Engineer: The surface this nanobody covers runs across strands, helices and loops of a methylated-DNA-[protein]-cysteine S-methyltransferase, a DNA repair protein from Methanomicrobiaceae.

Target: MHEGSCPFGLWHVHVAWEGDLVSGVCFLRHPASGGVPEQFTRYLAGDVTGLDGLHSVAVEGESLFARIYRAVQEVPYGETTTYGEVARRVGTVPRVVGTAMRLNPTPLVVPCHRVVAKDGPGGFSPSPELKQALLSMEKGKRTY

Starting binder: EVQLVESGGGLVQAGGSLRLSCVASGIDVEISNLAWYRQPPGNERDWVATIFLEVTLYADSVKGRFTVSRDNAKNTLYLQMNSLEPEDTATYYCWDWNNRIWGQGTLVTVSS

Predicted complex (target, then binder):
Amino acid sequence: MHEGSCPFGLWHVHVAWEGDLVSGVCFLRHPASGGVPEQFTRYLAGDVTGLDGLHSVAVEGESLFARIYRAVQEVPYGETTTYGEVARRVGTVPRVVGTAMRLNPTPLVVPCHRVVAKDGPGGFSPSPELKQALLSMEKGKRTY
Amino acid sequence: EVQLVESGGGLVQAGGSLRLSCVASGIDVEISNLAWYRQPPGNERDWVATIFLEVTLYADSVKGRFTVSRDNAKNTLYLQMNSLEPEDTATYYCWDWNNRIWGQGTLVTVSS
Repeated sequence: MHEGSCPFGLWHVHVAWEGDLVSGVCFLRHPASGGVPEQFTRYLAGDVTGLDGLHSVAVEGESLFARIYRAVQEVPYGETTTYGEVARRVGTVPRVVGTAMRLNPTPLVVPCHRVVAKDGPGGFSPSPELKQALLSMEKGKRTY
Repeated sequence: EVQLVESGGGLVQAGGSLRLSCVASGIDVEISNLAWYRQPPGNERDWVATIFLEVTLYADSVKGRFTVSRDNAKNTLYLQMNSLEPEDTATYYCWDWNNRIWGQGTLVTVSS
């Protein structure tokens, strides 16, 4: 298992992985020693295909959460969907989708930031401002 | 408020076994992305094991000797450590990827 971080604005993206399998992603205010897969560096620089080829522990198996995460992975770069639309595709309710987004083990690889509320961006850990920065970057705006 | 509290560390002879516990509050261990790390004296923290839903992953150095598990009714994460070696001497921490918090750690000392 490898670990490291890379910067994104005032945040550092911490990644745990082995080969192409990503097991953890989080955003912290401090760096860790070690680099990350170059796919993360490319993605955070605005490359639409940057994360291609990485896999998440979140999408393995047949649990309801795994099905939700696979549905979210189908949302293309630069696009968004709603909690309700994901719920309809998977056969659940928006509250359960919201819980899955909050508990996503690998943000970015499973792009939960692309799931928004009907009337606004919705929540994102650690901050709504980071979600907005990611969405703006994906629309071609440099936010960091 | 999210808290992680490790226990079960102690002094054990090489070849022995210990089971560590990480009692969680404010999260549900059944659906959380949780990991065990260890920090040998004077060194950086090293990853040991990860559990998320039905997925478990282990560092090569502990495969076959350590088993991560959980008891959902007690909201507790476990690390069963068998065939302990002096190189396993460390403070063991649990980590919650979702909330980005550490427990306070429990010391394991393996003597020859």

Numbering is sequential along each chain, with no antibody scheme. What touches what?

Analyst: The binder's CDR1 and CDR2 loops meet a largely nonpolar patch including target Val57, Phe65, Tyr69, Leu103 and Pro105. CDR3 lies against the strands around target Cys26, and the framework reaches target Met1, Glu3 and Leu21. Every structure here, like every gain or loss in binding, is computed rather than measured. Each candidate changes binder residues in the template, the best design so far.

Engineer: Briefly: Leu53→Val + Arg100→Leu and binding?

Analyst: Predicted to impair it greatly. In the template, CDR2's Leu53 rests on target Phe65, and CDR3's Arg100 on target Cys26 and Leu28. Valine shortens the first side chain and leucine removes the second's charge. The candidate has no reliable pose, so its contacts are unknown and neither change can be singled out.

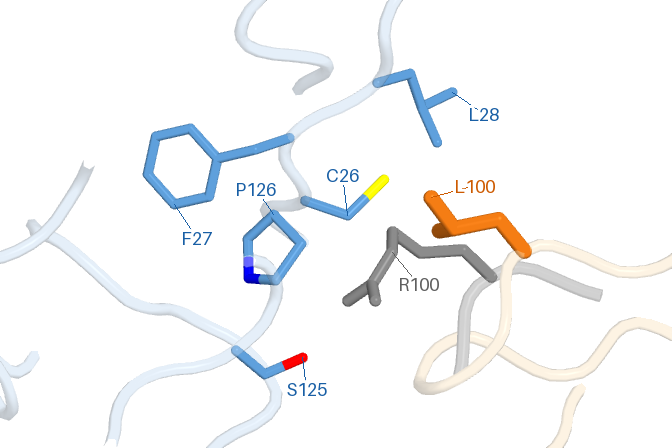
Arg100→Leu near target Cys26 and Leu28, with the old side chain gray, the new one orange and target residues blue. Here and below, any dashes link polar atoms that lie close in one sampled model; the description keeps to bonds found in a majority of the models.

Engineer: Does Leu53→Tyr + Trp97→Phe bind more tightly or more loosely than the template?

Analyst: Far more loosely, by prediction. CDR3's Trp97 normally spreads across target Ala16, Gly24, Val25 and Cys26. Phenylalanine offers a smaller ring there, while tyrosine adds bulk beside target Phe65. Either could matter, as no dependable complex emerges.

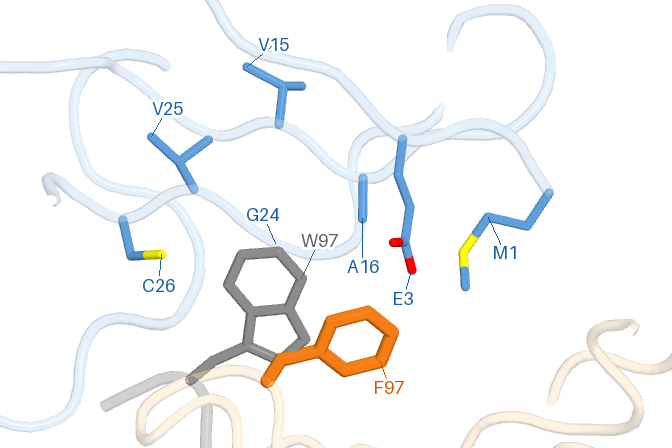
Trp97→Phe beside target Ala16, Gly24, Val25 and Cys26.

Engineer: Is binding enhanced by Val55→Asn + Leu57→Tyr?

Analyst: No, the expected binding is much diminished. Binder Val55 in CDR2 touches target Val57, and binder Leu57 touches target Leu21. A polar amide and a large ring may suit these aliphatic partners poorly, but the placement is too uncertain to tell.

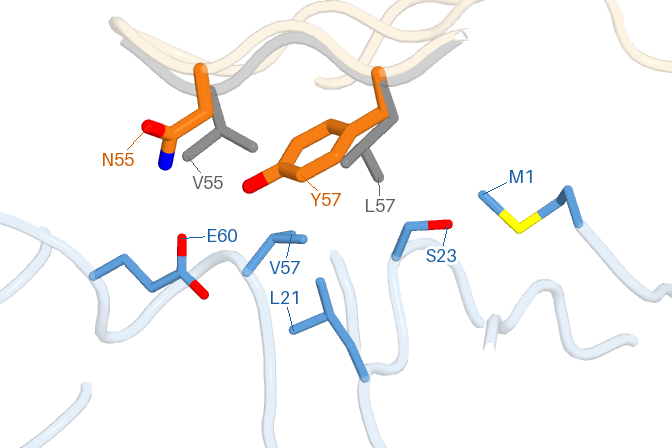
Val55→Asn + Leu57→Tyr, overlaid on the template's pose, near target Leu21 and Val57.

Engineer: Briefly: Leu57→Val?

Analyst: A large predicted loss, with no credible pose. Valine is still hydrophobic but a carbon shorter, so it may fail to reach target Leu21. Greasiness alone seems insufficient here.

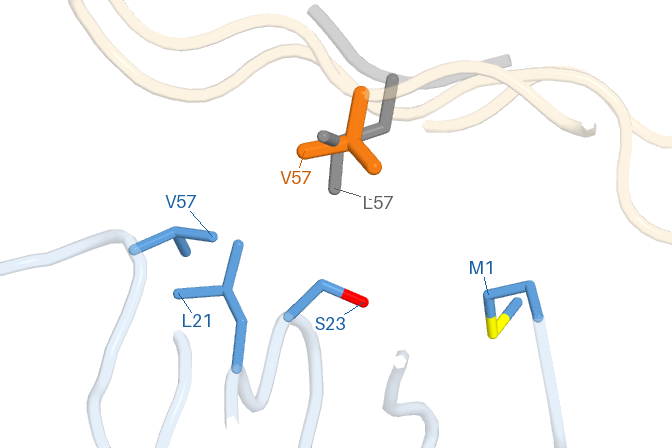
Binder Leu57→Val near target Leu21 and Ser23.

Engineer: Tighter or looser with Ile31→Met + Trp97→Tyr?

Analyst: Much looser, the predictions say. CDR1's Ile31 sits against target Phe65 and Leu103. Methionine is more flexible, and tyrosine covers less of the target's strands than tryptophan. Without a trustworthy pose, their effects stay entangled.

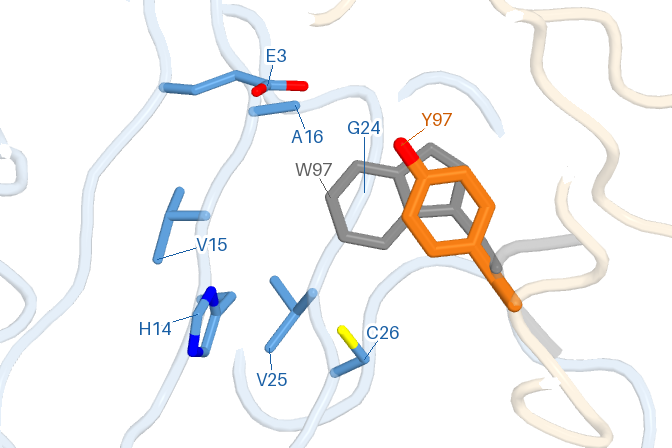
Trp97→Tyr near target Ala16, Gly24, Val25 and Cys26.

Engineer: Does Trp97→Met + Arg100→Lys enhance binding?

Analyst: No, computed binding falls steeply. Both original residues lean on target Cys26. Lysine keeps the charge, but both replacements give up flat groups for flexible chains, which may pack less well. The new contacts are unresolved.

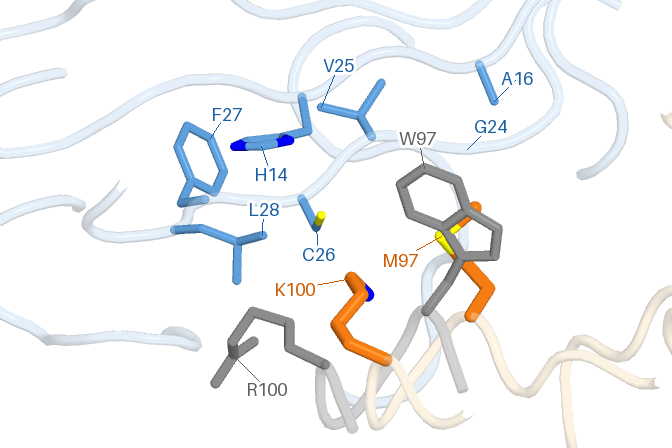
Trp97→Met + Arg100→Lys around target Gly24, Cys26 and Leu28.

Engineer: Briefly: Leu53→Tyr alone?

Analyst: Predicted to impair binding severely, leaving no convincing pose. Aromatic rings often pair well, but the space beside target Phe65 may fit only something of leucine's shape. This change could by itself account for the earlier result with Trp97→Phe.

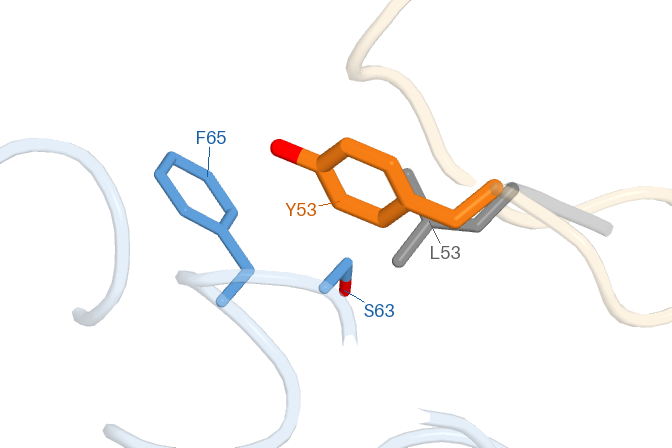
Leu53→Tyr beside target Ser63 and Phe65.

Engineer: Does Leu53→His + Arg100→Asp bind more tightly or more loosely?

Analyst: More loosely, in the prediction. Histidine brings a polar ring to target Phe65, and aspartate puts a short, negative side chain where arginine lay along target Cys26 and Leu28. Both plausibly sacrifice packing, though the binder's position is uncertain.

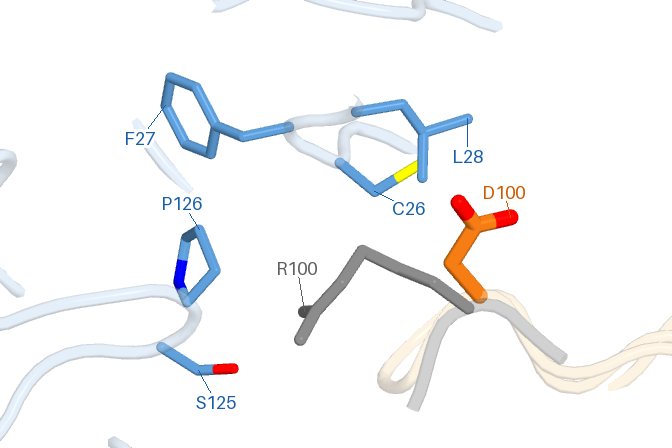
Arg100→Asp, overlaid on the template's pose, near target Cys26 and Leu28.

Engineer: Is binding enhanced by Leu53→Phe + Leu57→Ser?

Analyst: No, it is expected to weaken greatly, and no firm pose appears. Phenylalanine offers target Phe65 a ring without tyrosine's hydroxyl, but serine simultaneously removes most of the nonpolar surface facing target Leu21. The cost can't be divided between them.

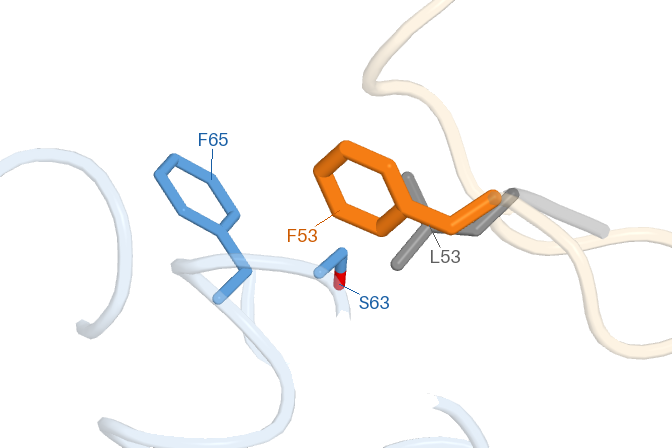
Leu53→Phe beside target Ser63 and Phe65.

Engineer: Briefly: Asn33→Lys and binding?

Analyst: Heavily impaired, as modelled. CDR1's Asn33 hydrogen-bonds to the backbone of target Ser23 and touches target Pro105. Backbone bonds demand precise reach, and a long, charged lysine probably fits badly. There is no reliable complex to confirm that.

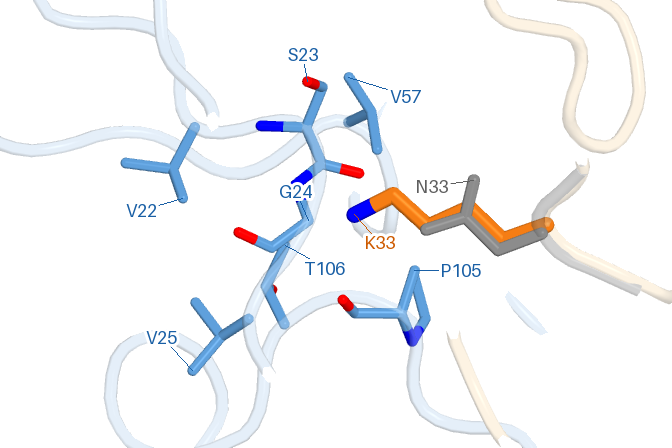
Asn33→Lys, overlaid on the template's pose, near target Ser23 and Pro105.

Engineer: Tighter or looser with Trp97→Tyr alone?

Analyst: Predicted to be far looser, with no settled placement. Target Ala16 and Gly24 have little or no side chain, so they likely leave a shallow floor that tryptophan's double ring covers better. This change also suffices to explain the loss alongside Ile31→Met, leaving that methionine unjudged.

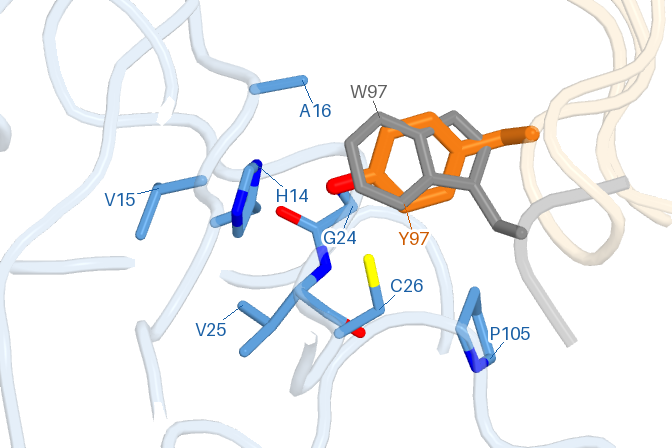
Trp97→Tyr over target Ala16, Gly24, Val25 and Cys26.

Engineer: Does Asn33→Met + Leu57→Asn enhance binding?

Analyst: No, predicted binding drops sharply. Methionine can't reproduce the amide's bond to target Ser23, and asparagine puts a polar group by target Leu21. Each seems mismatched, but the pose is too doubtful to show which matters more.

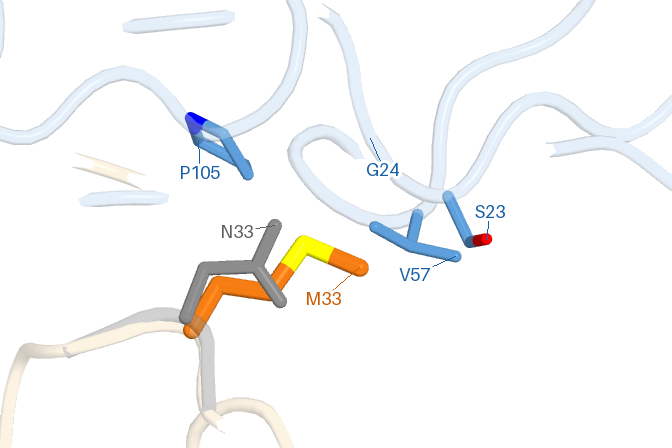
Asn33→Met, overlaid on the template's pose, near target Ser23 and Pro105.

Engineer: Briefly: Val55→Ala?

Analyst: Predicted to improve binding greatly, so this becomes the template. Ala55 keeps the contact with target Val57 and adds target Glu60. Binder Phe52 now also reaches target Val57, and binder Leu53 gains target Ala66 and Tyr69. The smaller side chain seems to let CDR2 settle closer. Some packing is lost: binder Tyr37 on target Glu3, binder Asn98 on target Leu103, and binder Arg100 on target Leu28.

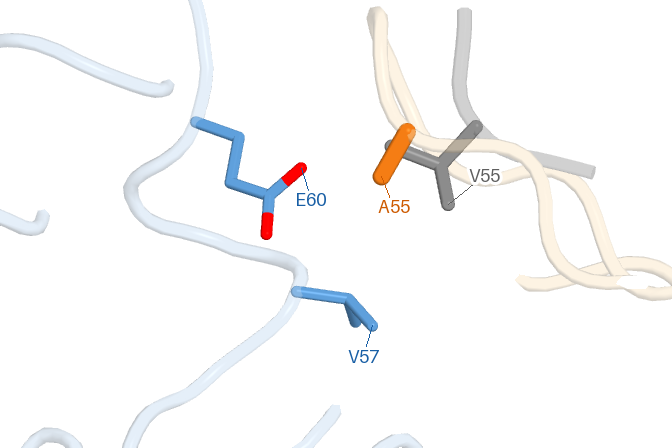
Val55→Ala beside target Val57 and Glu60.

Engineer: Does Ile31→Phe + Ser32→Ala bind more tightly or more loosely than that template?

Analyst: More tightly, by prediction, and both changes carry forward. Phe31 keeps target Phe65 but lets go of target Leu103, while binder Trp97 picks up target His14. Position 32 has no persistent target contact before or after. Ring-to-ring packing may help, or alanine may influence CDR1's shape; the credit belongs to the pair.

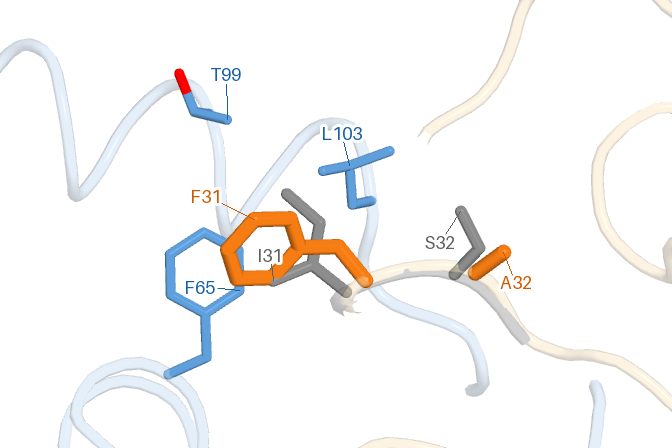
Ile31→Phe + Ser32→Ala near target Phe65 and Leu103.

Engineer: Is binding enhanced by Glu30→Gly?

Analyst: No, computed binding is greatly diminished. Neither residue holds a steady contact with the target, yet binder Trp97 loses a hydrogen bond that it makes in the template to the backbone of target Val25. Glycine may loosen CDR1 and shift the binder, but local contacts don't explain the loss.

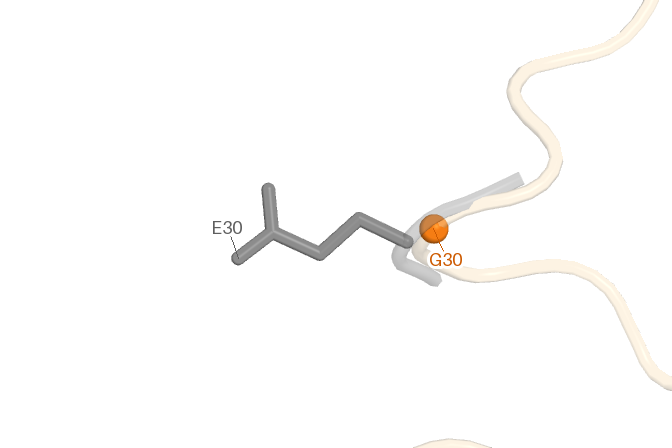
Glu30→Gly, with no target residue close enough to be drawn.

Engineer: Briefly: Phe31→Trp + Ala55→Thr?

Analyst: A large predicted setback, without a dependable pose. Tryptophan enlarges the ring facing target Phe65, and threonine restores a valine-like branch beside target Val57 and Glu60. Crowding at 55 would fit the earlier gain from alanine, but tryptophan could contribute too.

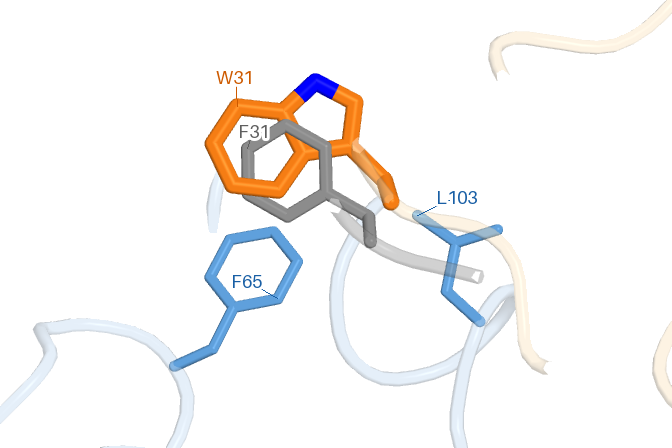
Phe31→Trp near target Phe65 and Leu103.

Engineer: Tighter or looser with Leu57→Tyr alone?

Analyst: Expected to be far looser. Tyrosine touches target Leu21 and Val57, as leucine does in this template, and other contacts appear: binder Glu54 with target Ser63, and binder Trp97 and Arg100 with target Glu3, the latter a salt bridge. However, binder Ala55 leaves target Val57, and two hydrogen bonds vanish, from binder Tyr37 to target Glu3 and from binder Trp97 to target Val25. The ring seems to nudge the binder out of its seat.

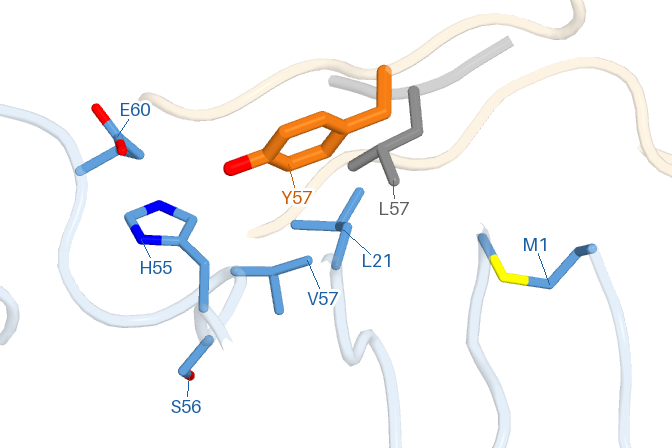
Binder Leu57→Tyr near target Met1, Leu21 and Val57.

Engineer: Does Phe31→Tyr + Asn98→Arg enhance binding?

Analyst: Yes, predicted binding is enhanced, and both changes are kept. Tyr31 holds target Phe65 and regains target Leu103. In CDR3, Asn98 only grazes target Leu103, Asn104 and Pro105, whereas Arg98 lies against Leu103 and hydrogen-bonds to the backbone of target Arg102. Arginine's long stem and polar tip plausibly suit that site, though neither change is tested alone.

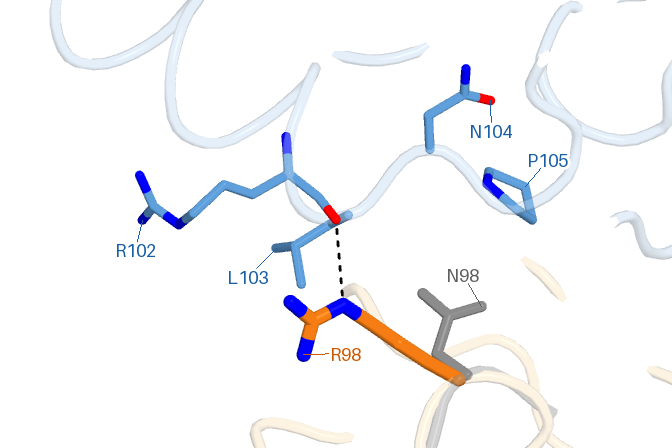
Asn98→Arg beside target Arg102, Leu103, Asn104 and Pro105.

Engineer: Which design comes out best overall?

Analyst: That last candidate, which is the start with Ile31→Tyr + Ser32→Ala + Val55→Ala + Asn98→Arg. Its predicted binding is far better than the start's, and its interface is modelled with confidence.

Final binder: EVQLVESGGGLVQAGGSLRLSCVASGIDVEYANLAWYRQPPGNERDWVATIFLEATLYADSVKGRFTVSRDNAKNTLYLQMNSLEPEDTATYYCWDWRNRIWGQGTLVTVSS

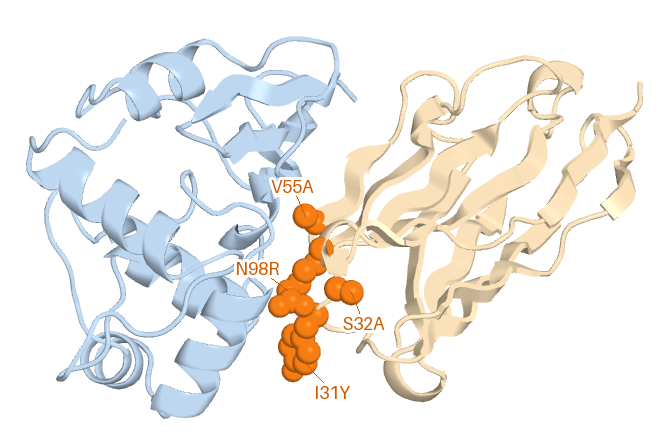
The whole final complex, with the target pale blue, the binder pale orange and the side chains that differ from the start as orange spheres.

Engineer: What does this target want from a binder?

Analyst: The predictions favor closely fitted nonpolar packing, pinned by hydrogen bonds to the target's backbone. In CDR2, that means a small alanine at 55, which lets Phe52 and Leu53 spread over the patch around target Val57, Phe65 and Tyr69, with leucine at 57 against target Leu21. Binder Glu54 bonds to the backbone of target Glu62 and Ser63.

Elsewhere they favor broad Trp97 over target Ala16 and Gly24 through Cys26, and compact, polar Asn33 at target Ser23. Tyr31 and Arg98 both meet target Leu103, although their support, like Ala32's, comes from paired changes. Binder Arg100 stays on target Cys26, and framework Tyr37 and Trp47 hold target Glu3 and Met1.

The clearest things to avoid in the binder are tyrosine at 53 or 97, valine or tyrosine at 57, lysine at 33 and glycine at 30. Side chains larger than alanine at 55 also look unfavorable. At these positions, the predictions favor the side chain that fits, whether or not it is the largest.